# Fitting a three-helix minibinder to a tail terminator

The starting design was an 80-residue minibinder with three helices, set against a tail terminator protein.

Target sequence: MSDVINVQAAVIGQLLDLLAAVPVFGDTVREDWVAGVLDAEDSDEPERLIILQEGDTVERDRSPGSVVEEWTVNIVPMARGRDAAQALREARLAIKRVLKGHKAGLTVPGLVRVDFPASAVRLPEPGRRWAYRAIPLQVSYSQQL

Starting binder: GRSAQFRARLEELQRGIRENAGDADLLYHYFNLYFSALNLYARYAREQGETELARRLLAEAARSFDRGIERYLELKRAAR

This is the structural model for those sequences.
Amino acid sequence: MSDVINVQAAVIGQLLDLLAAVPVFGDTVREDWVAGVLDAEDSDEPERLIILQEGDTVERDRSPGSVVEEWTVNIVPMARGRDAAQALREARLAIKRVLKGHKAGLTVPGLVRVDFPASAVRLPEPGRRWAYRAIPLQVSYSQQL
Amino acid sequence: GRSAQFRARLEELQRGIRENAGDADLLYHYFNLYFSALNLYARYAREQGETELARRLLAEAARSFDRGIERYLELKRAAR
């Protein structure tokens, strides 16, 4: 029990470290809600940042002493101001390059598979000045119980 | 099997969305879970060769992410 690694916590920690290398956007990487950033005063947030927002966890298999889970971590570069769409195209590529290694460069024990499925894009609308890309990272892992 | 598990989870999350429509934080939480569950199911469907199902799930996922944000902001603005 006391020496069990929490895979989700370790993955988040490694993602925070790795994504710090993304030019400009990596200067601010944190767990948060995308909607919370959009609700904040613009002066409270930098014009470029990366939000990690957890998604769902689904149990795939169960064995005595362990479970295999599938989990989503949404990597969300956000940008406001002029050239936001171009900046987000660059950020998307930079994020994938930073995470290009085997299993996205993650070395947490128990990882089985890491995938980048299709992403969603939101451009600015009247009344909102932020654009963002939601880049789901799908992680499959064995969690010791 | 796996398809039934995915469908059951989606139904549970849709119920969470309906039952928590007045609570900004819970509603956003459920939309975020729903977005993720749709993407996971879409990956599984694609791996099973169910291309049309995967396409529909991804389209719904994209709408869900934006809708969750819109609903959150509406509730927060209304509470001010």

Helix 2 lay across the target's strands, with binder Y28 against target W33, A35 and Q53, and binder R43 salt-bridged to target E70 and D115. Helix 1 reached target D56, R60 and E70. On helix 3, I69 and L73 covered the target's L38.

All structures and binding changes here were computed, and none was confirmed by measurement. Each mutant was built on and compared with the incumbent, the best design so far.

## Helix 1 and the target's R60

R2Y was predicted to be an improved binder. The binder's arginine had formed a salt bridge with target E70, but it also lay against the positively charged R60. Tyrosine kept the R60 contact, and binder F6 settled against R60 too. Removing the repulsion probably outweighed losing the salt bridge. R2Y was carried forward.

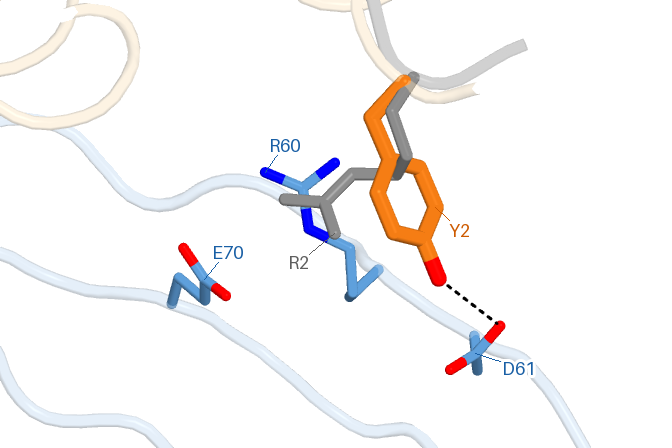
R2Y beside target R60, D61 and E70, with the old side chain gray, the new one orange and target residues blue. Only one of the repeated predictions is pictured each time, with dashes for its possible hydrogen bonds; the text counts only contacts that most of the models share.

## The face formed by helices 2 and 3

For F35Q+E47D+D66E, the prediction was essentially no change in affinity. Binder Q35 traded the ring's packing against target N74, V121 and P136 for a hydrogen bond to N74. D47 preserved the salt bridge to target R113, and the longer E66 reached target R122 and Y132. Gains and losses may have cancelled, and the incumbent stayed.

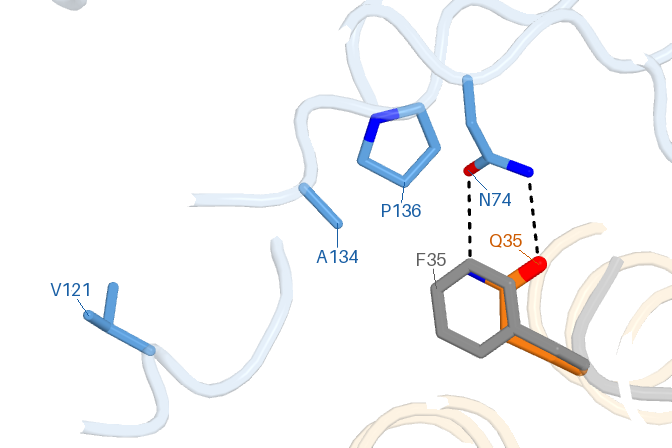
F35Q with target N74, V121, A134 and P136.

The outlook for G1S+D25E+D66E was likely neutral, and it was not kept. Binder position 1 had no lasting contact either way, and E25 leaned on target W33 as aspartate had. E66 again hydrogen-bonded to target Y132, without a net benefit.

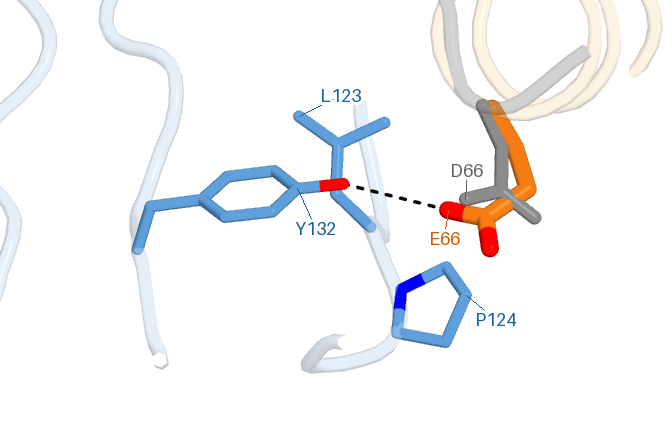
D66E near target L123, P124 and Y132.

N39Q+I69D+L73D made predicted binding far weaker and was dropped. The mutant could not be placed reliably. Binder N39 had made a backbone hydrogen bond with target Q138, while I69 and L73 had covered target L38. Putting aspartates on that greasy patch, beside the target's acidic D39, is a plausible cause, though no mutation was isolated.

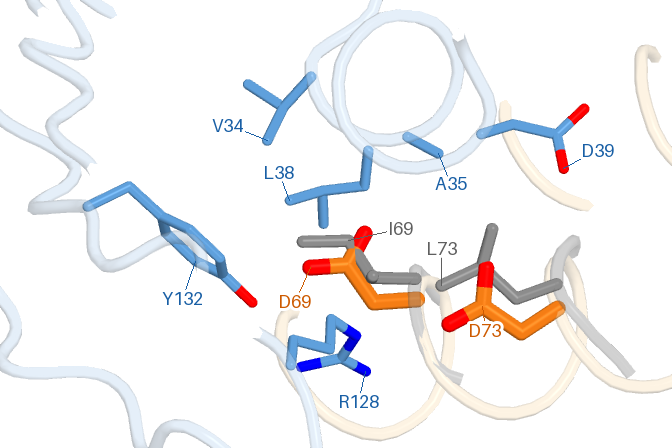
I69D+L73D overlaid on the incumbent's pose, near target V34, L38, D39 and Y132.

With A62D, computed affinity roughly matched the incumbent's. The binder's alanine had only grazed target V121, whereas aspartate gained a salt bridge and a backbone hydrogen bond with target R122. The cost of stripping water from the charges may have offset those gains. Alanine stayed.

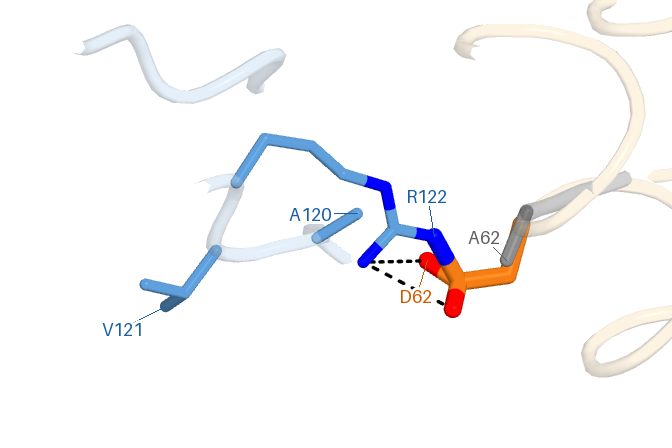
A62D beside target A120, V121 and R122.

F6L+H29Q+F35Q was expected to improve binding, and it became the incumbent. Binder L6 gave up the contact with target R60, Q29 gained one with target W33, and Q35 hydrogen-bonded to target N74. Binder Q5 and S36 also found hydrogen bonds to the target's backbone. F35Q had already appeared in a neutral mutant, so it cannot simply take the credit.

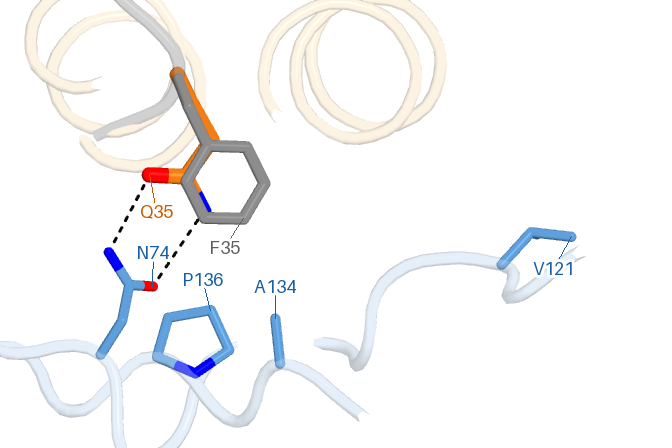
F35Q facing target N74, V121, A134 and P136.

## Helix 3, from the target's L38 to its R122 loop

Q29E+Q35F+L73R was modelled as an equivalent binder and was not kept. Binder E29 loosened from target W33, while F35 nestled against target N74, A120, A134 and P136. R73 still touched target L38 and paired with D39, but it sat near the target's positive R128, and binder R80 lost its own bridge to D39.

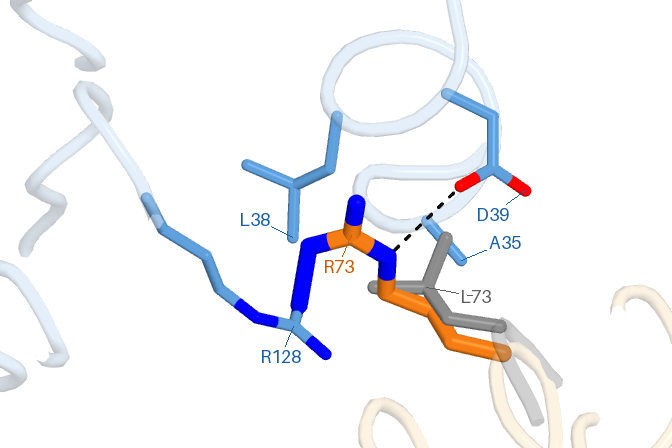
L73R among target A35, L38, D39 and R128.

L26E+F65S+D66E brought a predicted gain of affinity, and all three were carried forward. Binder position 26 remained off the interface, and S65 surrendered the ring's contacts with target Y132 and A134. E66 lay along target R122 in place of aspartate's hydrogen bond to Y132, still near the target's acidic E125. Elsewhere, binder Y2 gained a hydrogen bond to target E70. These mixed changes do not clearly explain the gain.

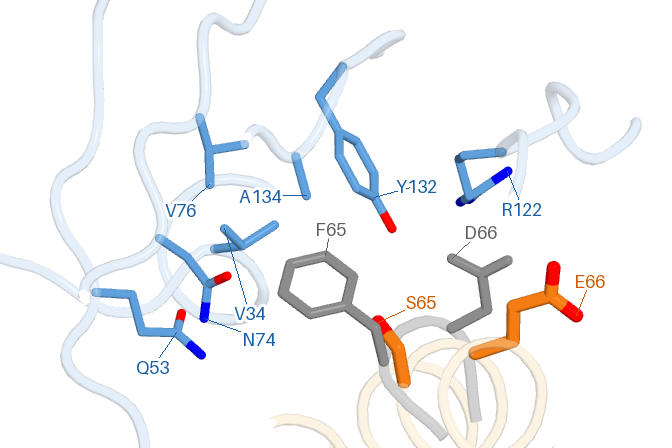
F65S+D66E with target residues including R122, Y132 and A134.

For L73R alone, the computed outlook was strongly negative. The binder's leucine had rested on target L38 and D39, and with arginine no dependable binding mode emerged. Its earlier tolerance may have relied on the surroundings, which then included binder F35 and F65. Leucine stayed.

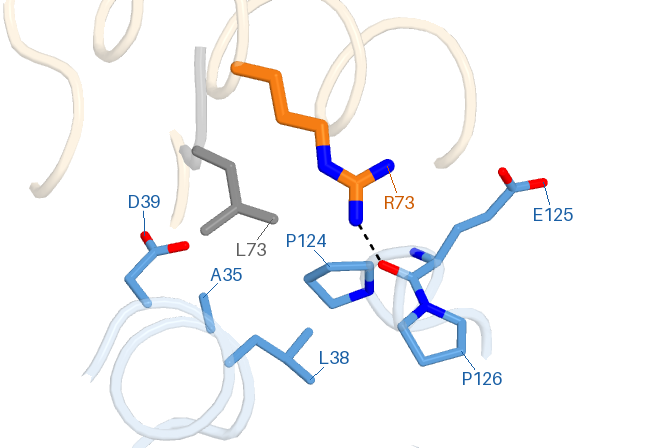
L73R near target A35, L38, D39 and E125.

L58R made predicted binding little different and was not kept. The binder's leucine had sat against target A118, while arginine only brushed P117 and A118. This suggests that the contact contributed little.

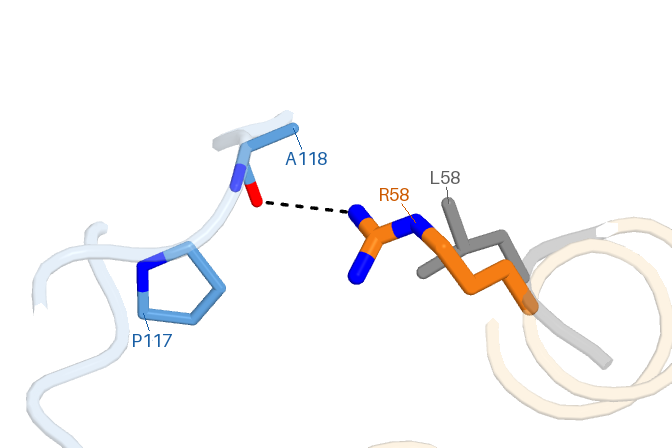
L58R beside target P117 and A118.

## Around the target's charged side chains

With Y2R+L27T+Q35F, modelled affinity fell far below the incumbent's, and the mutant was dropped. Binder R2 recovered its salt bridge to target E70, but again put a positive charge beside target R60. T27 made no lasting contact, and F35 rested on target N74. Given the earlier result for R2Y alone, its reversal is the leading suspect.

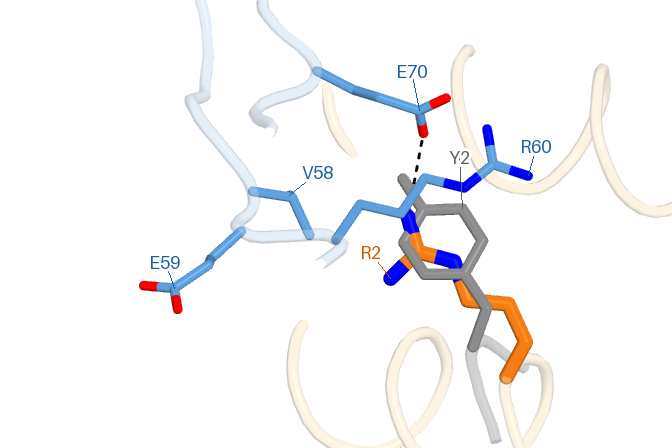
Y2R with target V58, E59, R60 and E70.

E66D was expected to compromise binding severely, so glutamate stayed. One methylene shorter, the binder's aspartate hardly reached target R122, and binder Y2 lost its contacts with target E70. The charge was unchanged, so reach seems to have mattered in this design, even though D66E had featured in two neutral mutants earlier.

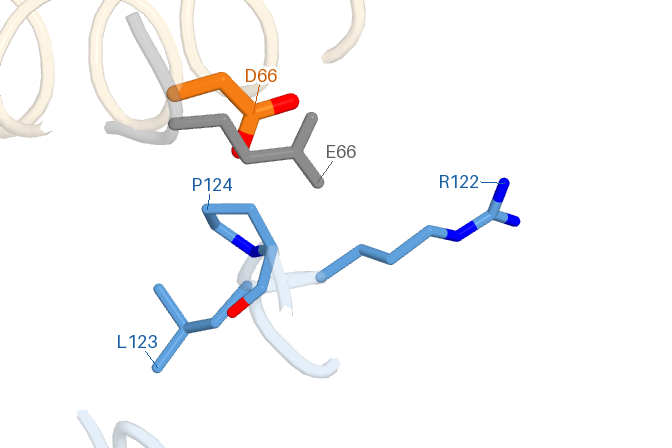
E66D beside target R122, L123 and P124.

R9K+Y28R+R80I was predicted to be a badly impaired binder, with no trustworthy placement, and was discarded. Binder R9 and R80 had formed salt bridges with target D56 and D39, respectively. Y28 had fitted against target W33, A35 and Q53, hydrogen-bonding to Q53 and the A35 backbone. Arginine would struggle to mimic that ring, and isoleucine cannot form a salt bridge, but their separate costs are unknown.

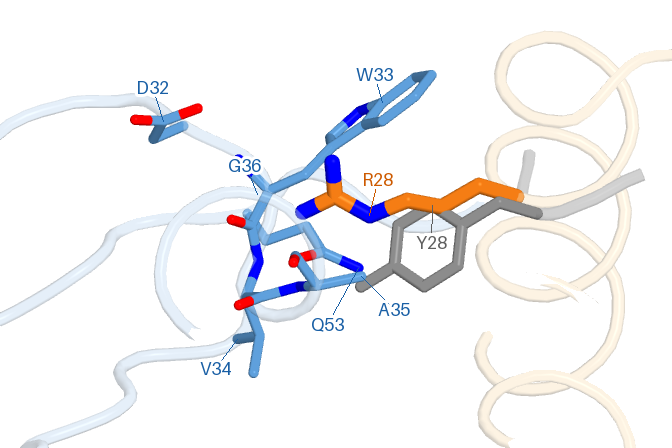
Y28R overlaid on the incumbent's pose, near target W33, A35 and Q53.

## The target's strands and its L38 patch

For S36L+I69V+L73F, the prediction was a large loss of affinity, with the complex too uncertain to read. The binder's small S36 had tucked against target G55 and T72 and hydrogen-bonded to the D56 backbone, which leucine's side chain cannot do. The other two mutations stayed hydrophobic but reshaped the surface facing target L38. Any of them could have spoiled the fit, and none was kept.

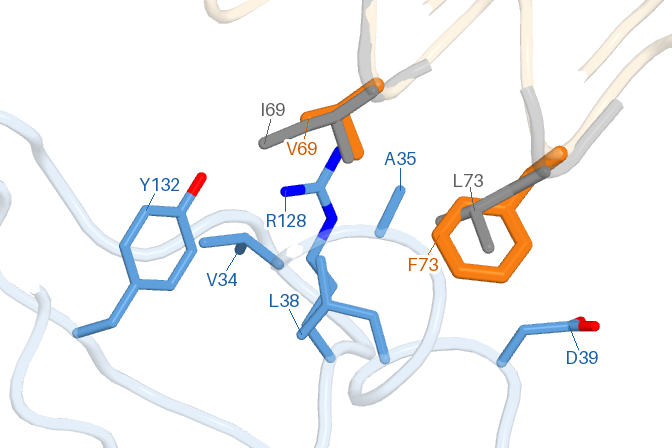
I69V+L73F overlaid on the incumbent's pose, near target V34, L38, D39 and Y132.

The modelled outlook for L33Y+L73R+K76Y was sharply negative, and the incumbent stood. No reliable arrangement was found. Binder L33 had lain against target G55 and D56, where tyrosine may be too bulky, while K76 had only skimmed target D39. L73R had been damaging alone and could account for the whole result.

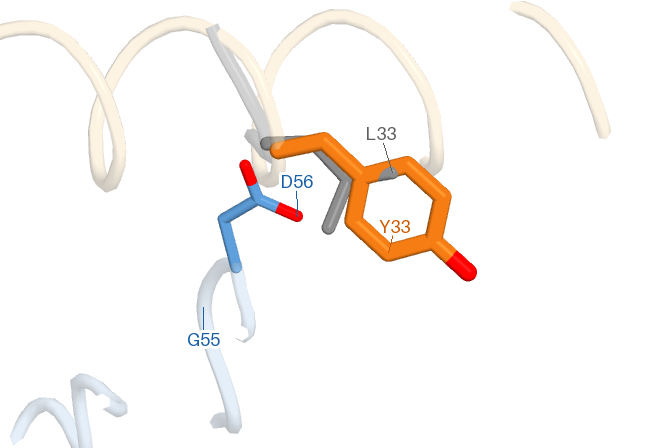
L33Y overlaid on the incumbent's pose, beside target G55 and D56.

Q5E+R43A+L73R made computed binding much weaker and was dropped. Binder E5 stayed peripheral. A43 lost arginine's salt bridges to target E70 and D115 and its hydrogen bond to Q138. R73 came away from target L38 and D39 and sat near the like-charged R128. With L73R present, the cost of R43A could not be separated.

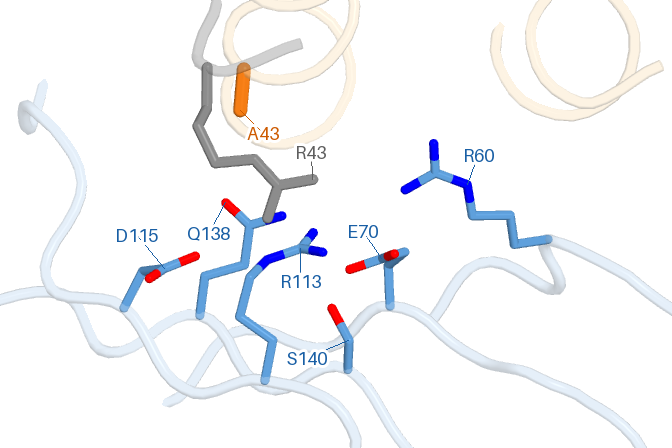
R43A among target R60, E70, R113, D115, Q138 and S140.

With I69L, predicted affinity dropped steeply relative to the incumbent, which was retained. The binder's isoleucine had fitted against target L38 and Y132, but the leucine mutant could not be positioned with confidence. The two side chains are isomers, so the patch appears sensitive to where a side chain branches.

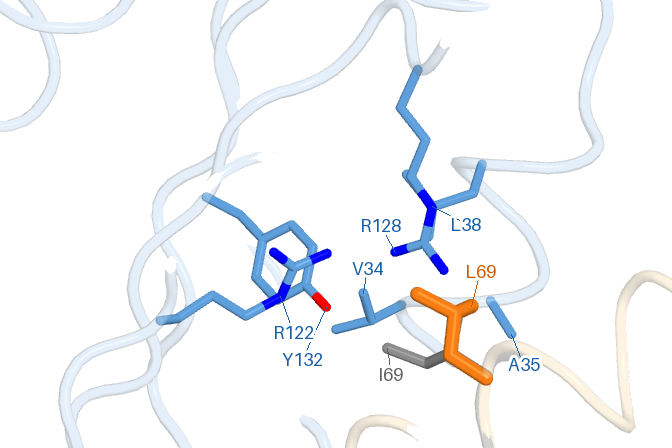
I69L overlaid on the incumbent's pose, near target V34, L38 and Y132.

## What this target wants from a binder

The best design carried R2Y+F6L+L26E+H29Q+F35Q+F65S+D66E and was predicted to bind far better than the start.

Final binder: GYSAQLRARLEELQRGIRENAGDADELYQYFNLYQSALNLYARYAREQGETELARRLLAEAARSSERGIERYLELKRAAR

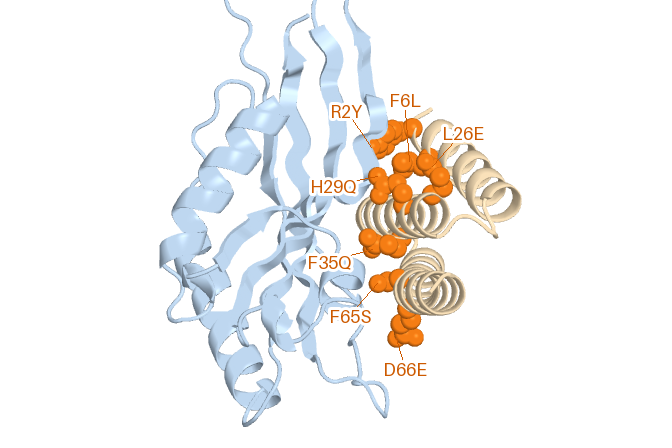
The final complex, with the target pale blue, the binder pale orange and side chains that differ from the start as orange spheres.

The clearest lessons came from single mutations. At binder position 2, the predictions favored tyrosine over arginine beside target R60. On helix 3 of the final design, they favored a glutamate at 66 long enough to reach target R122, isoleucine at 69 against target L38 and Y132, and leucine at 73 over L38.

Helix 2 supplied much of the remaining interface: aromatic Y28 against target W33 and Q53, polar N32 bonded to Q53, compact S36 against the target's backbone, and basic R43 paired with target E70 and D115. Binder R9 and R80 added salt bridges to target D56 and D39. The models support keeping these, though none was mutated alone. Binder positions 58 and 62 were more forgiving, each accepting a charge with little predicted effect.

The predictions argued against a positive charge at position 2, charged residues over the target's L38 patch, and seemingly conservative swaps that alter reach at 66 or shape at 69.